An isoleucine at the start of a helix stands out on this face of the target, a nucleoside triphosphate pyrophosphatase from Actinomycetota. Its hydrophobic side chain shares the site with a glutamate-rich helix and several arginines. The binder is an 88-residue helical minibinder. All structures and changes in binding described here come from computation, not measurement.

Target sequence: MTGSRERATPPRLVLASGSPQRRAILEQLGVAFTVEQPEIDELAQGDPRTVAVENASRKARAVRGELVLGADTVVAVDGRSLGKPADAEEAREFLACLSGRDHLVVTGVALREGDSLRTGCGVTRVRFRALRIADVEAYVATGEWDGRAGGYAIQGRGALLVAEVEGDYWTVVGLPVAELARMEPDLLLSPAG

Starting binder: MTKEEREFMRYLDNLAERIKQVSIKEGLSEEKAAKRAKGYRKRLKREQKNEPELLQLAGTIMVEIRQELRAKKAAKEKKNKKKGGKKN

The predicted pose of the binder on its target:
Amino acid sequence: MTGSRERATPPRLVLASGSPQRRAILEQLGVAFTVEQPEIDELAQGDPRTVAVENASRKARAVRGELVLGADTVVAVDGRSLGKPADAEEAREFLACLSGRDHLVVTGVALREGDSLRTGCGVTRVRFRALRIADVEAYVATGEWDGRAGGYAIQGRGALLVAEVEGDYWTVVGLPVAELARMEPDLLLSPAG
Amino acid sequence: MTKEEREFMRYLDNLAERIKQVSIKEGLSEEKAAKRAKGYRKRLKREQKNEPELLQLAGTIMVEIRQELRAKKAAKEKKNKKKGGKKN
């Protein structure tokens, strides 16, 4: 509902992402923002950090705004990136692949202000516990895999898959909060709406 | 046979079928694709490691196969665009 809200100053930050979990992180942090879904050609191959940062940069450049935040998450294992599963069967394959071992979750971010672009990257190591076939089937049945790089949501029932996290937890969810705080600490101080 | 063993054997059968179908899409004859799939299934069954290790290996195989197929498709599409562009 509009019209009843007074906005002497609209939110400065635009989140250039359609990701519900990235929106939820910013909401939990009390950050005022609007959402715009970018249209870009994403890199699919290459070094996980380079891919994540380049895609985040493309998203930030594709959206209009005073301060635009782009982000991209890559799940890496065996020198391969695991994107979003196309269906439940691929989700099962991803979870099986990650079972009982480490993988990296890399989330790149880009903050665009005018023609200026600042970038950063969070890298977190995640270890899955050794999964049984029944565990994989039970998780996929929740539907949480849908739309998530690597096929799981650590902040939800995917917590039951994870044995260890080394690094920034929020990087695994979808935003490297510690890196964002370093890049733009005033986000935490000015929740203007 | 336990429920877990029955589910694992079903998983192997499904995996072998997926390997066969992907191999046919890559241009292997049905006979060669079936032999490839049977070989993977036999190896996985013989290794007799605990279920998590076999599950991880099977998942890794399927990720590799799908990414190989997608990379070949992308390379073919890129090659076709360059040929079309040169005609102009």

The starting design, which is the first lead, meets the target mainly through its third helix. Binder E51 and L55 lie against target I133, binder V63 sits on target L82, F94 and C97, and binder R66 and R70 pair with target E93 and E90, respectively. Each variant is made from the current lead and compared with it.

## Positions 15 and 50

What does L15->F + N50->E do to the starting binder?

It brings a predicted gain, and the variant becomes the current lead. Position 15 is in the first helix and position 50 in a loop. Neither keeps a steady hold on the target before or after, so direct contacts do not explain the result.

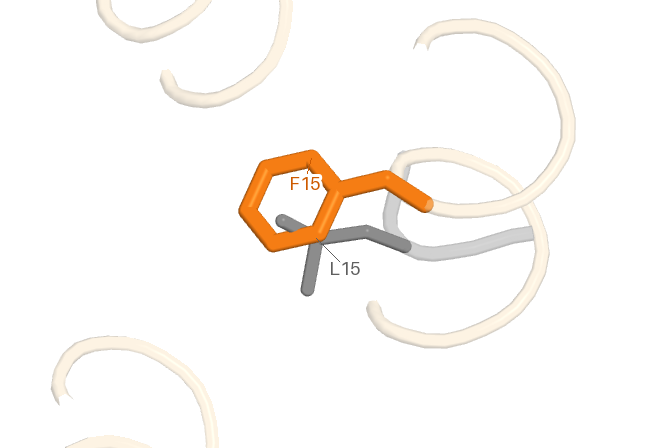
Binder L15->F, with the old side chain gray and the new one orange; target residues, blue in close-ups, are too distant to appear here. The close-ups each come from a single predicted structure, whose polar contacts are dashed; the description keeps to bonds found in a majority of the models.

## Positions 11 and 52

How does the binder respond to Y11->A + P52->I?

Predicted affinity decreases, and the lead is unchanged. In the first helix, alanine gives up the tyrosine's packing against target I133, which binder F15 now meets. In the third helix, I52 only grazes target A130 and L131, much as proline does. Binder R18 also loses its salt bridge to target E89, and binder E51 its packing against target R132. Either substitution could be responsible.

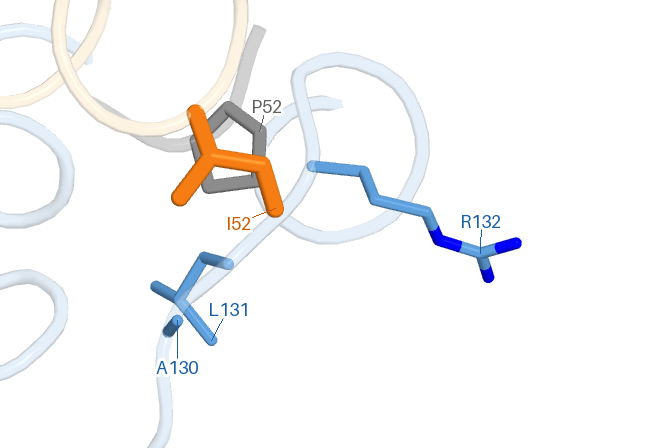
Binder P52->I beside target A130, L131 and R132.

## Two tyrosines

What happens when P52->Y + Q56->Y puts aromatic rings on the third helix?

The result is a large predicted loss, and both are dropped. Y52 rests against target A130. Y56 trades the glutamine's hydrogen bond to the backbone of target S99 for one to D78, and lies against C97 and R101. Meanwhile, binder T60 and Q67 lose their hydrogen bonds to target R101 and R80, suggesting that the added bulk disturbs neighboring polar contacts.

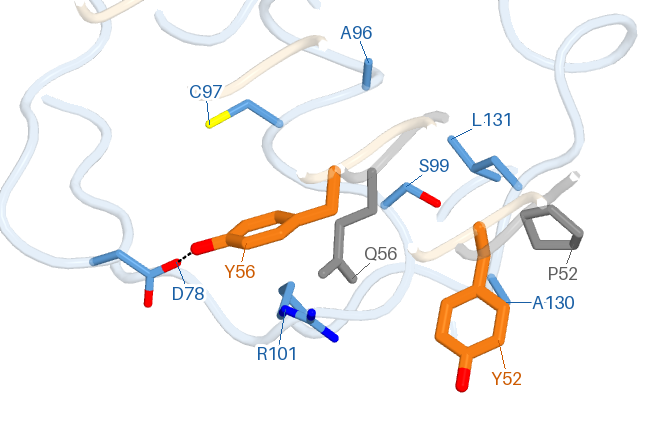
Binder P52->Y + Q56->Y among target D78, C97, S99, R101 and A130.

## Positions 51 and 60

How do the hydrophobic substitutions E51->V + T60->F fare in the third helix?

They are expected to reduce affinity sharply and are not kept. Binder E51 lies along target R132 and I133 and hydrogen bonds to the I133 backbone, whereas the short, nonpolar valine makes no lasting contact. F60 reaches target V77, D78, C97 and R101, but cannot form the threonine's hydrogen bond to R101. The new packing apparently fails to repay the lost polar interactions.

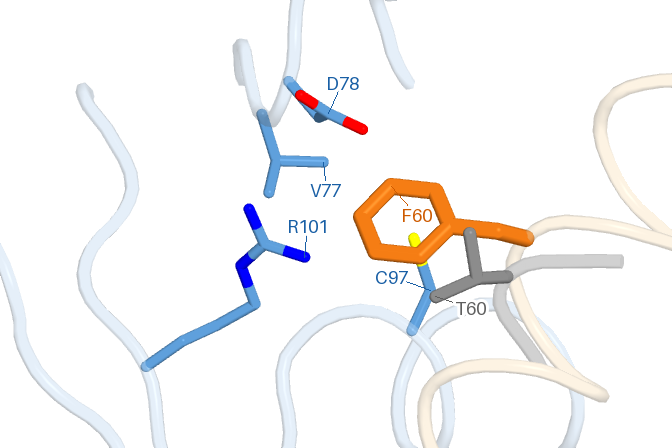
Binder T60->F with target V77, D78, C97 and R101.

## Positions 48 and 56

Does shortening two glutamines with Q48->A + Q56->N matter?

Predicted affinity stays about level, so the current lead remains. Loop position 48 is clear of the target in either form. N56 no longer leans on target R101, but its amide hydrogen bonds to the backbone of A96, C97 and S99. This stretch of backbone seems to accept a shorter polar partner.

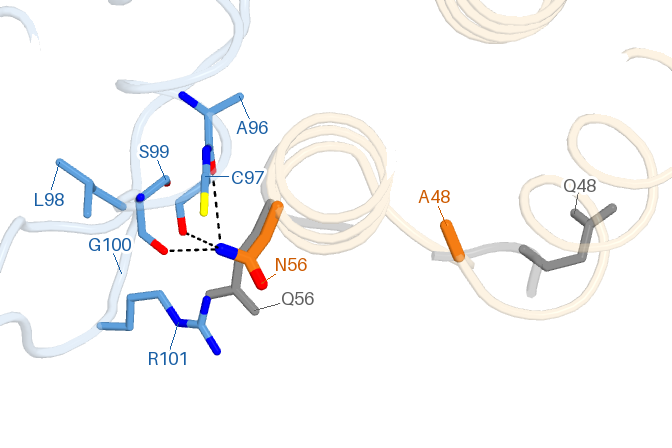
Binder Q48->A + Q56->N, shown with target A96 through R101.

## Positions 11 and 55

What is the effect of trimming side chains with Y11->G + L55->V?

The variant roughly matches the lead in silico and is not adopted. G11 loses contact with target I133, while binder F15 moves against it. In the third helix, V55 still touches target A96 and I133 but no longer reaches L131 or R132. The tyrosine therefore looks dispensable, and a smaller branched side chain may suffice at position 55.

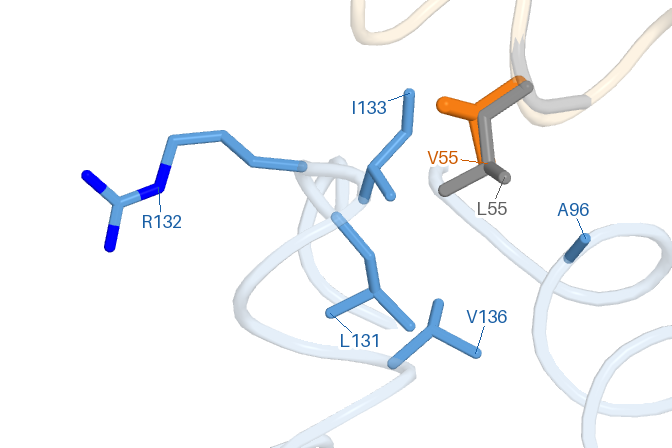
Binder L55->V facing target A96, L131, R132, I133 and V136.

## Positions 55 and 70

Where does L55->A + R70->F leave the design?

Predicted affinity falls steeply, and the variant is set aside. It cannot be placed reliably on the target, so its contacts are unknown. In the lead, L55 covers target A96, L131, R132 and I133, while R70, farther along the helix, forms a salt bridge with target E90. Removing both the hydrophobic bulk and the charge plausibly loosens opposite ends of the interface.

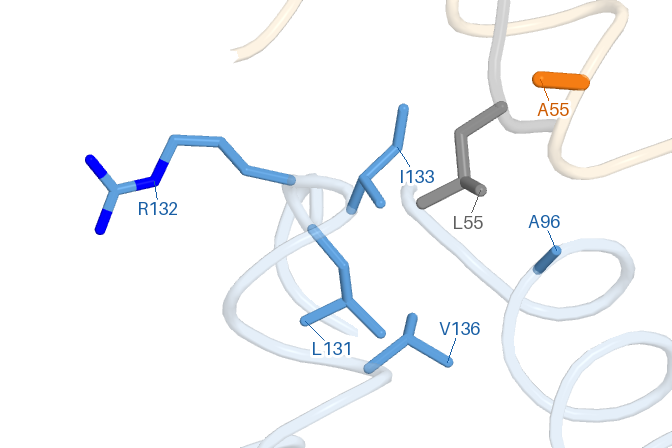
Binder L55->A, overlaid on the earlier design's pose, near target A96, L131, R132, I133 and V136.

## Positions 55 and 66

What if L55->K + R66->I moves a positive charge along the third helix?

This variant badly underperforms in silico and is discarded. Again, no trustworthy bound arrangement emerges. Lysine would bring a charge to the largely nonpolar patch around target A96 and I133, and isoleucine cannot reproduce the salt bridge from binder R66 to target E93. Either mismatch could account for the result.

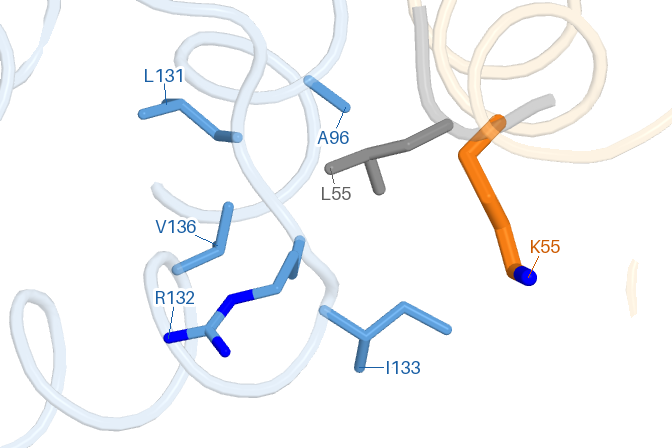
Binder L55->K with target A96, L131, R132, I133 and V136.

## Positions 11 and 62

How does Y11->K + M62->L compare with the current lead?

It is expected to enhance affinity, and both substitutions are carried forward. K11 lacks the tyrosine's steady contact with target I133, while L62, midway along the third helix, rests on target E93 as methionine does. Binder Q56 now touches target S99 without hydrogen bonding to its backbone. These shifts offer no clear reason for the improvement, and neither substitution can be credited alone.

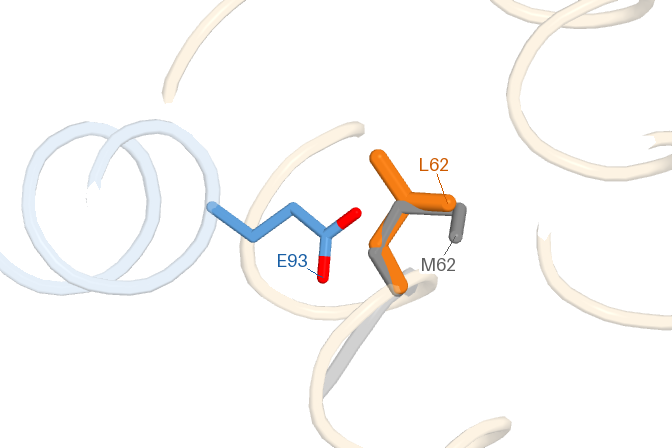
Binder M62->L next to target E93.

## Positions 25 and 67

What follows from K25->Y + Q67->D?

A predicted loss follows, so the lead stands. Tyrosine removes the salt bridge between K25, in the binder's first helix, and target D87. In the third helix, D67 gains a salt bridge to target R80 but gives up the glutamine's packing there and its hydrogen bonds to R80 and the S81 backbone. The new charge pair seems insufficient to offset the combined losses.

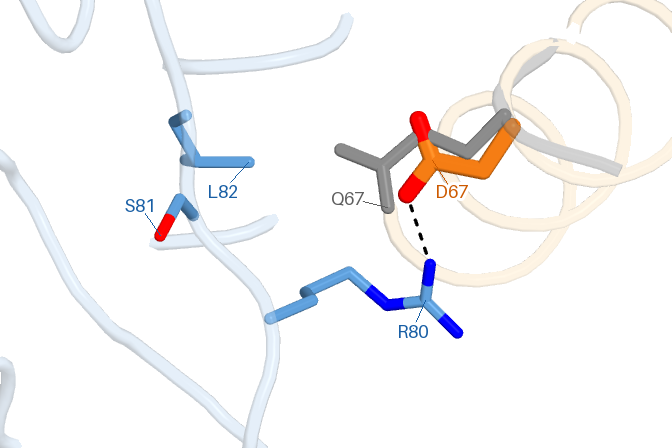
Binder Q67->D alongside target R80, S81 and L82.

## Positions 43 and 62

What comes of R43->K + L62->M, which restores the original methionine?

Predicted affinity increases, making this the current lead. Position 43, in the second helix, has no stable target contact with either side chain, and M62 lies against target E93 just as leucine does. The contacts leave the gain unexplained. Since opposite swaps at position 62 each accompany a predicted gain, both residues appear acceptable there.

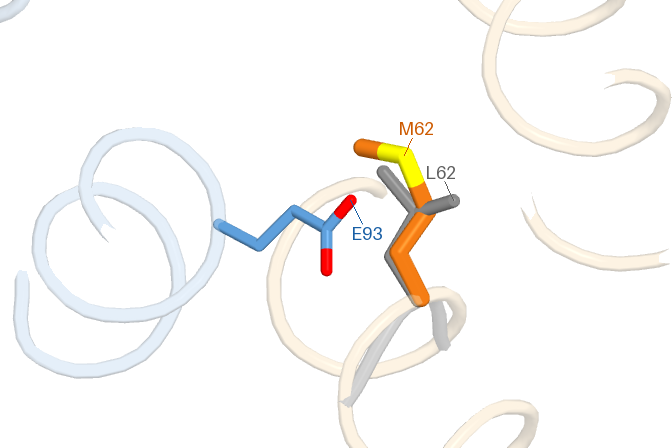
Binder L62->M next to target E93.

## Positions 51 and 62

How does the interface take E51->L + M62->K?

It suffers a large predicted loss, and neither substitution is retained. Like valine earlier, L51 loses the glutamate's contacts with target R132 and I133, including the backbone hydrogen bond. K62 touches target E93 without forming a salt bridge. Binder F15, K25 and P52 also lose their contacts with target I133, D87 and A130, respectively. The pattern suggests that position 51 needs a hydrogen bond acceptor, though lysine may share the blame.

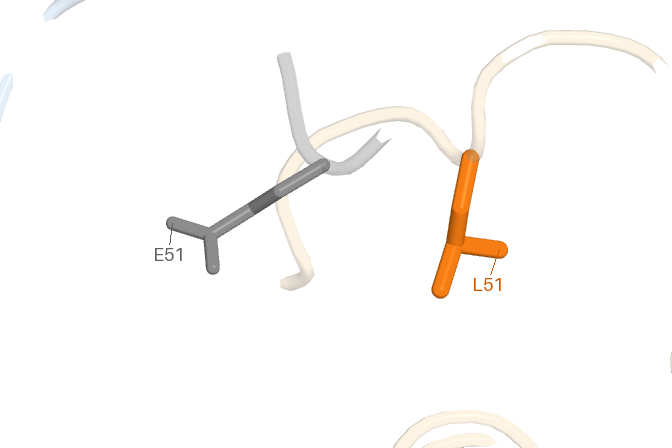
Binder E51->L, with the old binder overlaid on the new pose and no target residue near enough to draw.

## Positions 56 and 70

What does tyrosine do in a different pairing, Q56->Y + R70->N?

The pair underperforms in silico and is left behind. N70, shorter and neutral, loses the salt bridge to target E90. Y56 again hydrogen bonds to target D78, and again binder T60 and Q67 lose their hydrogen bonds to target R101 and R80. That repetition points to the ring as the source of the disturbance, although binder E53 does gain a salt bridge to R101.

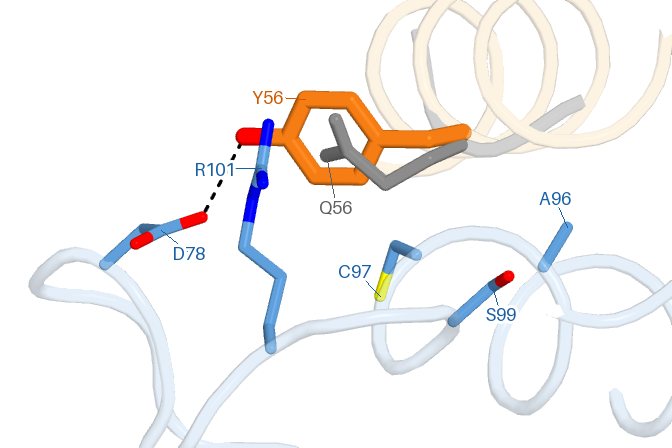
Binder Q56->Y among target D78, A96, C97, S99 and R101.

## Positions 52 and 55

What do the larger hydrophobic side chains of P52->I + L55->F bring?

They are expected to reduce affinity, and the lead stays in place. I52 spreads across target A130, L131 and R132, while F55 reaches target V136 and leaves L131. Nearby, binder E51 loses its packing against target R132 and its hydrogen bond to the I133 backbone. The extra bulk may be crowding the glutamate out of position.

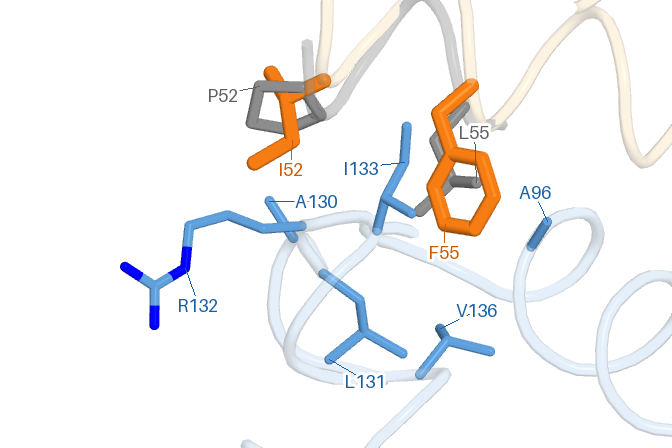
Binder P52->I + L55->F with target A96, A130 through I133, and V136.

## Positions 67 and 70

How does Q67->N + R70->L affect the far end of the interface?

Predicted affinity decreases greatly, so the variant goes no further. Asparagine keeps the amide but is one carbon shorter, and it merely brushes target R80 and S81. Leucine has no charge to offer target E90 and makes no steady contact. Binder R66 picks up a salt bridge to E90, apparently without making up for these losses.

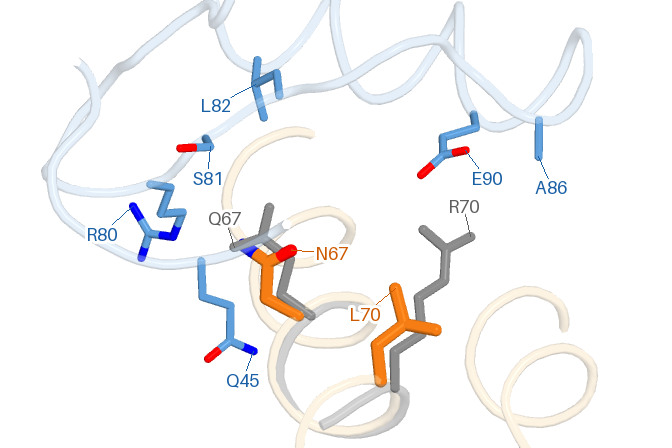
Binder Q67->N + R70->L near target R80, S81, L82 and E90.

## Positions 56 and 67

What difference does Q56->R + Q67->A make?

There is little predicted change, and the current lead is retained. R56 keeps the packing against target S99 and R101, despite bringing a positive charge close to that arginine. A67 still touches target R80 but cannot make the glutamine's hydrogen bonds. Those bonds may therefore be optional, unless R56 compensates. This also casts more suspicion on R70->L in the preceding variant.

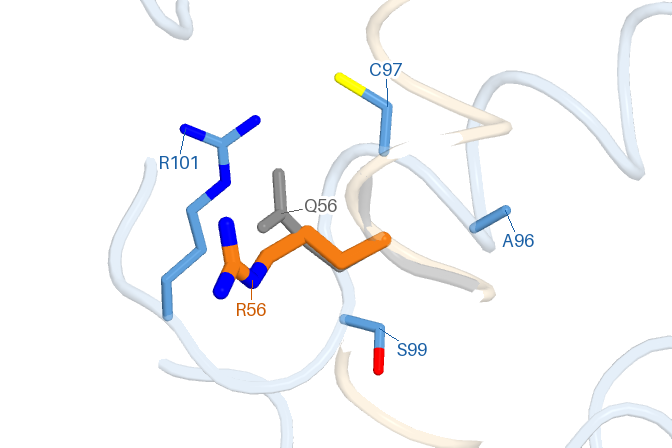
Binder Q56->R beside target A96, C97, S99 and R101.

## Two lysines

How do the adjacent lysines of R66->K + Q67->K perform?

They produce a large predicted loss and are rejected. K66 forms salt bridges with target E90 and E93 but lacks the arginine's packing against them. K67 only skims target G79 and R80, perhaps repelled by the arginine's charge, and binder V63 loses contact with target E93. Lost packing and charge repulsion could both contribute.

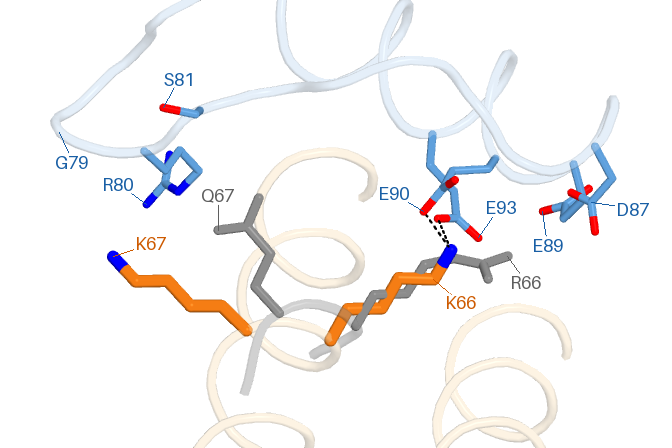
Binder R66->K + Q67->K with target G79, R80, S81, E90 and E93.

## The resulting design

The best design overall is the lead reached with R43->K + L62->M. It differs from the start by Y11->K + L15->F + R43->K + N50->E and far outperforms it in silico.

Final binder: MTKEEREFMRKLDNFAERIKQVSIKEGLSEEKAAKRAKGYRKKLKREQKEEPELLQLAGTIMVEIRQELRAKKAAKEKKNKKKGGKKN

Its interface is modelled with confidence. In this structure, binder K11 and F15 both rest against target I133, although neither does so steadily when first introduced. The third helix has its original sequence, so the retained substitutions all lie outside the main binding surface, and their individual contributions remain unknown.

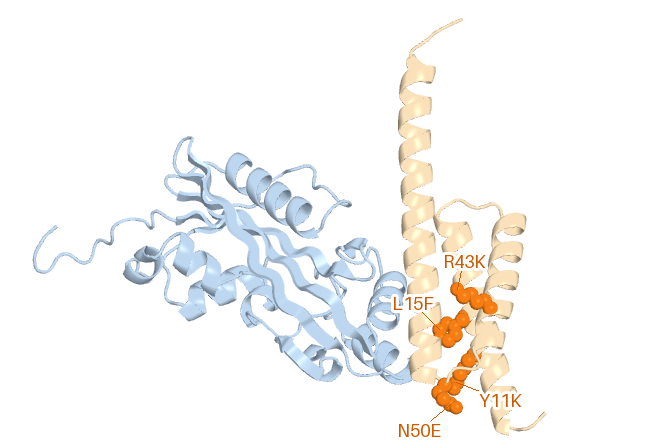
The final complex, with the target pale blue, the binder pale orange and the side chains that differ from the start as orange spheres.

## What does this target want from a binder?

The predictions favor a helix that matches the site's changing chemistry along its length. Because substitutions come in pairs, each preference is an inference. Near target I133, the favored arrangement is binder E51 accepting a backbone hydrogen bond, a compact P52, and a medium aliphatic residue at 55, either leucine or possibly valine.

In the middle, the predictions allow glutamine, asparagine or arginine at binder position 56, and methionine or leucine at 62. They favor keeping binder T60 beside target R101. Binder V63, against target F94 and C97, and binder E64, paired with target R80, belong to the interface but are untested. Toward the acidic patch, the favored residues are binder R66 and R70 facing target E93 and E90, with binder K25 reaching target D87. Glutamine suits binder position 67, and alanine appears tolerable.

The predictions disfavor variants with nonpolar residues at binder position 51, bulky ones at 52, or aromatic rings at 55, 56 or 60. The same goes for alanine or lysine at 55, lysine at 62, asparagine or a charge at 67, and replacement of R66 or R70. Added packing is best avoided where it displaces the existing polar contacts.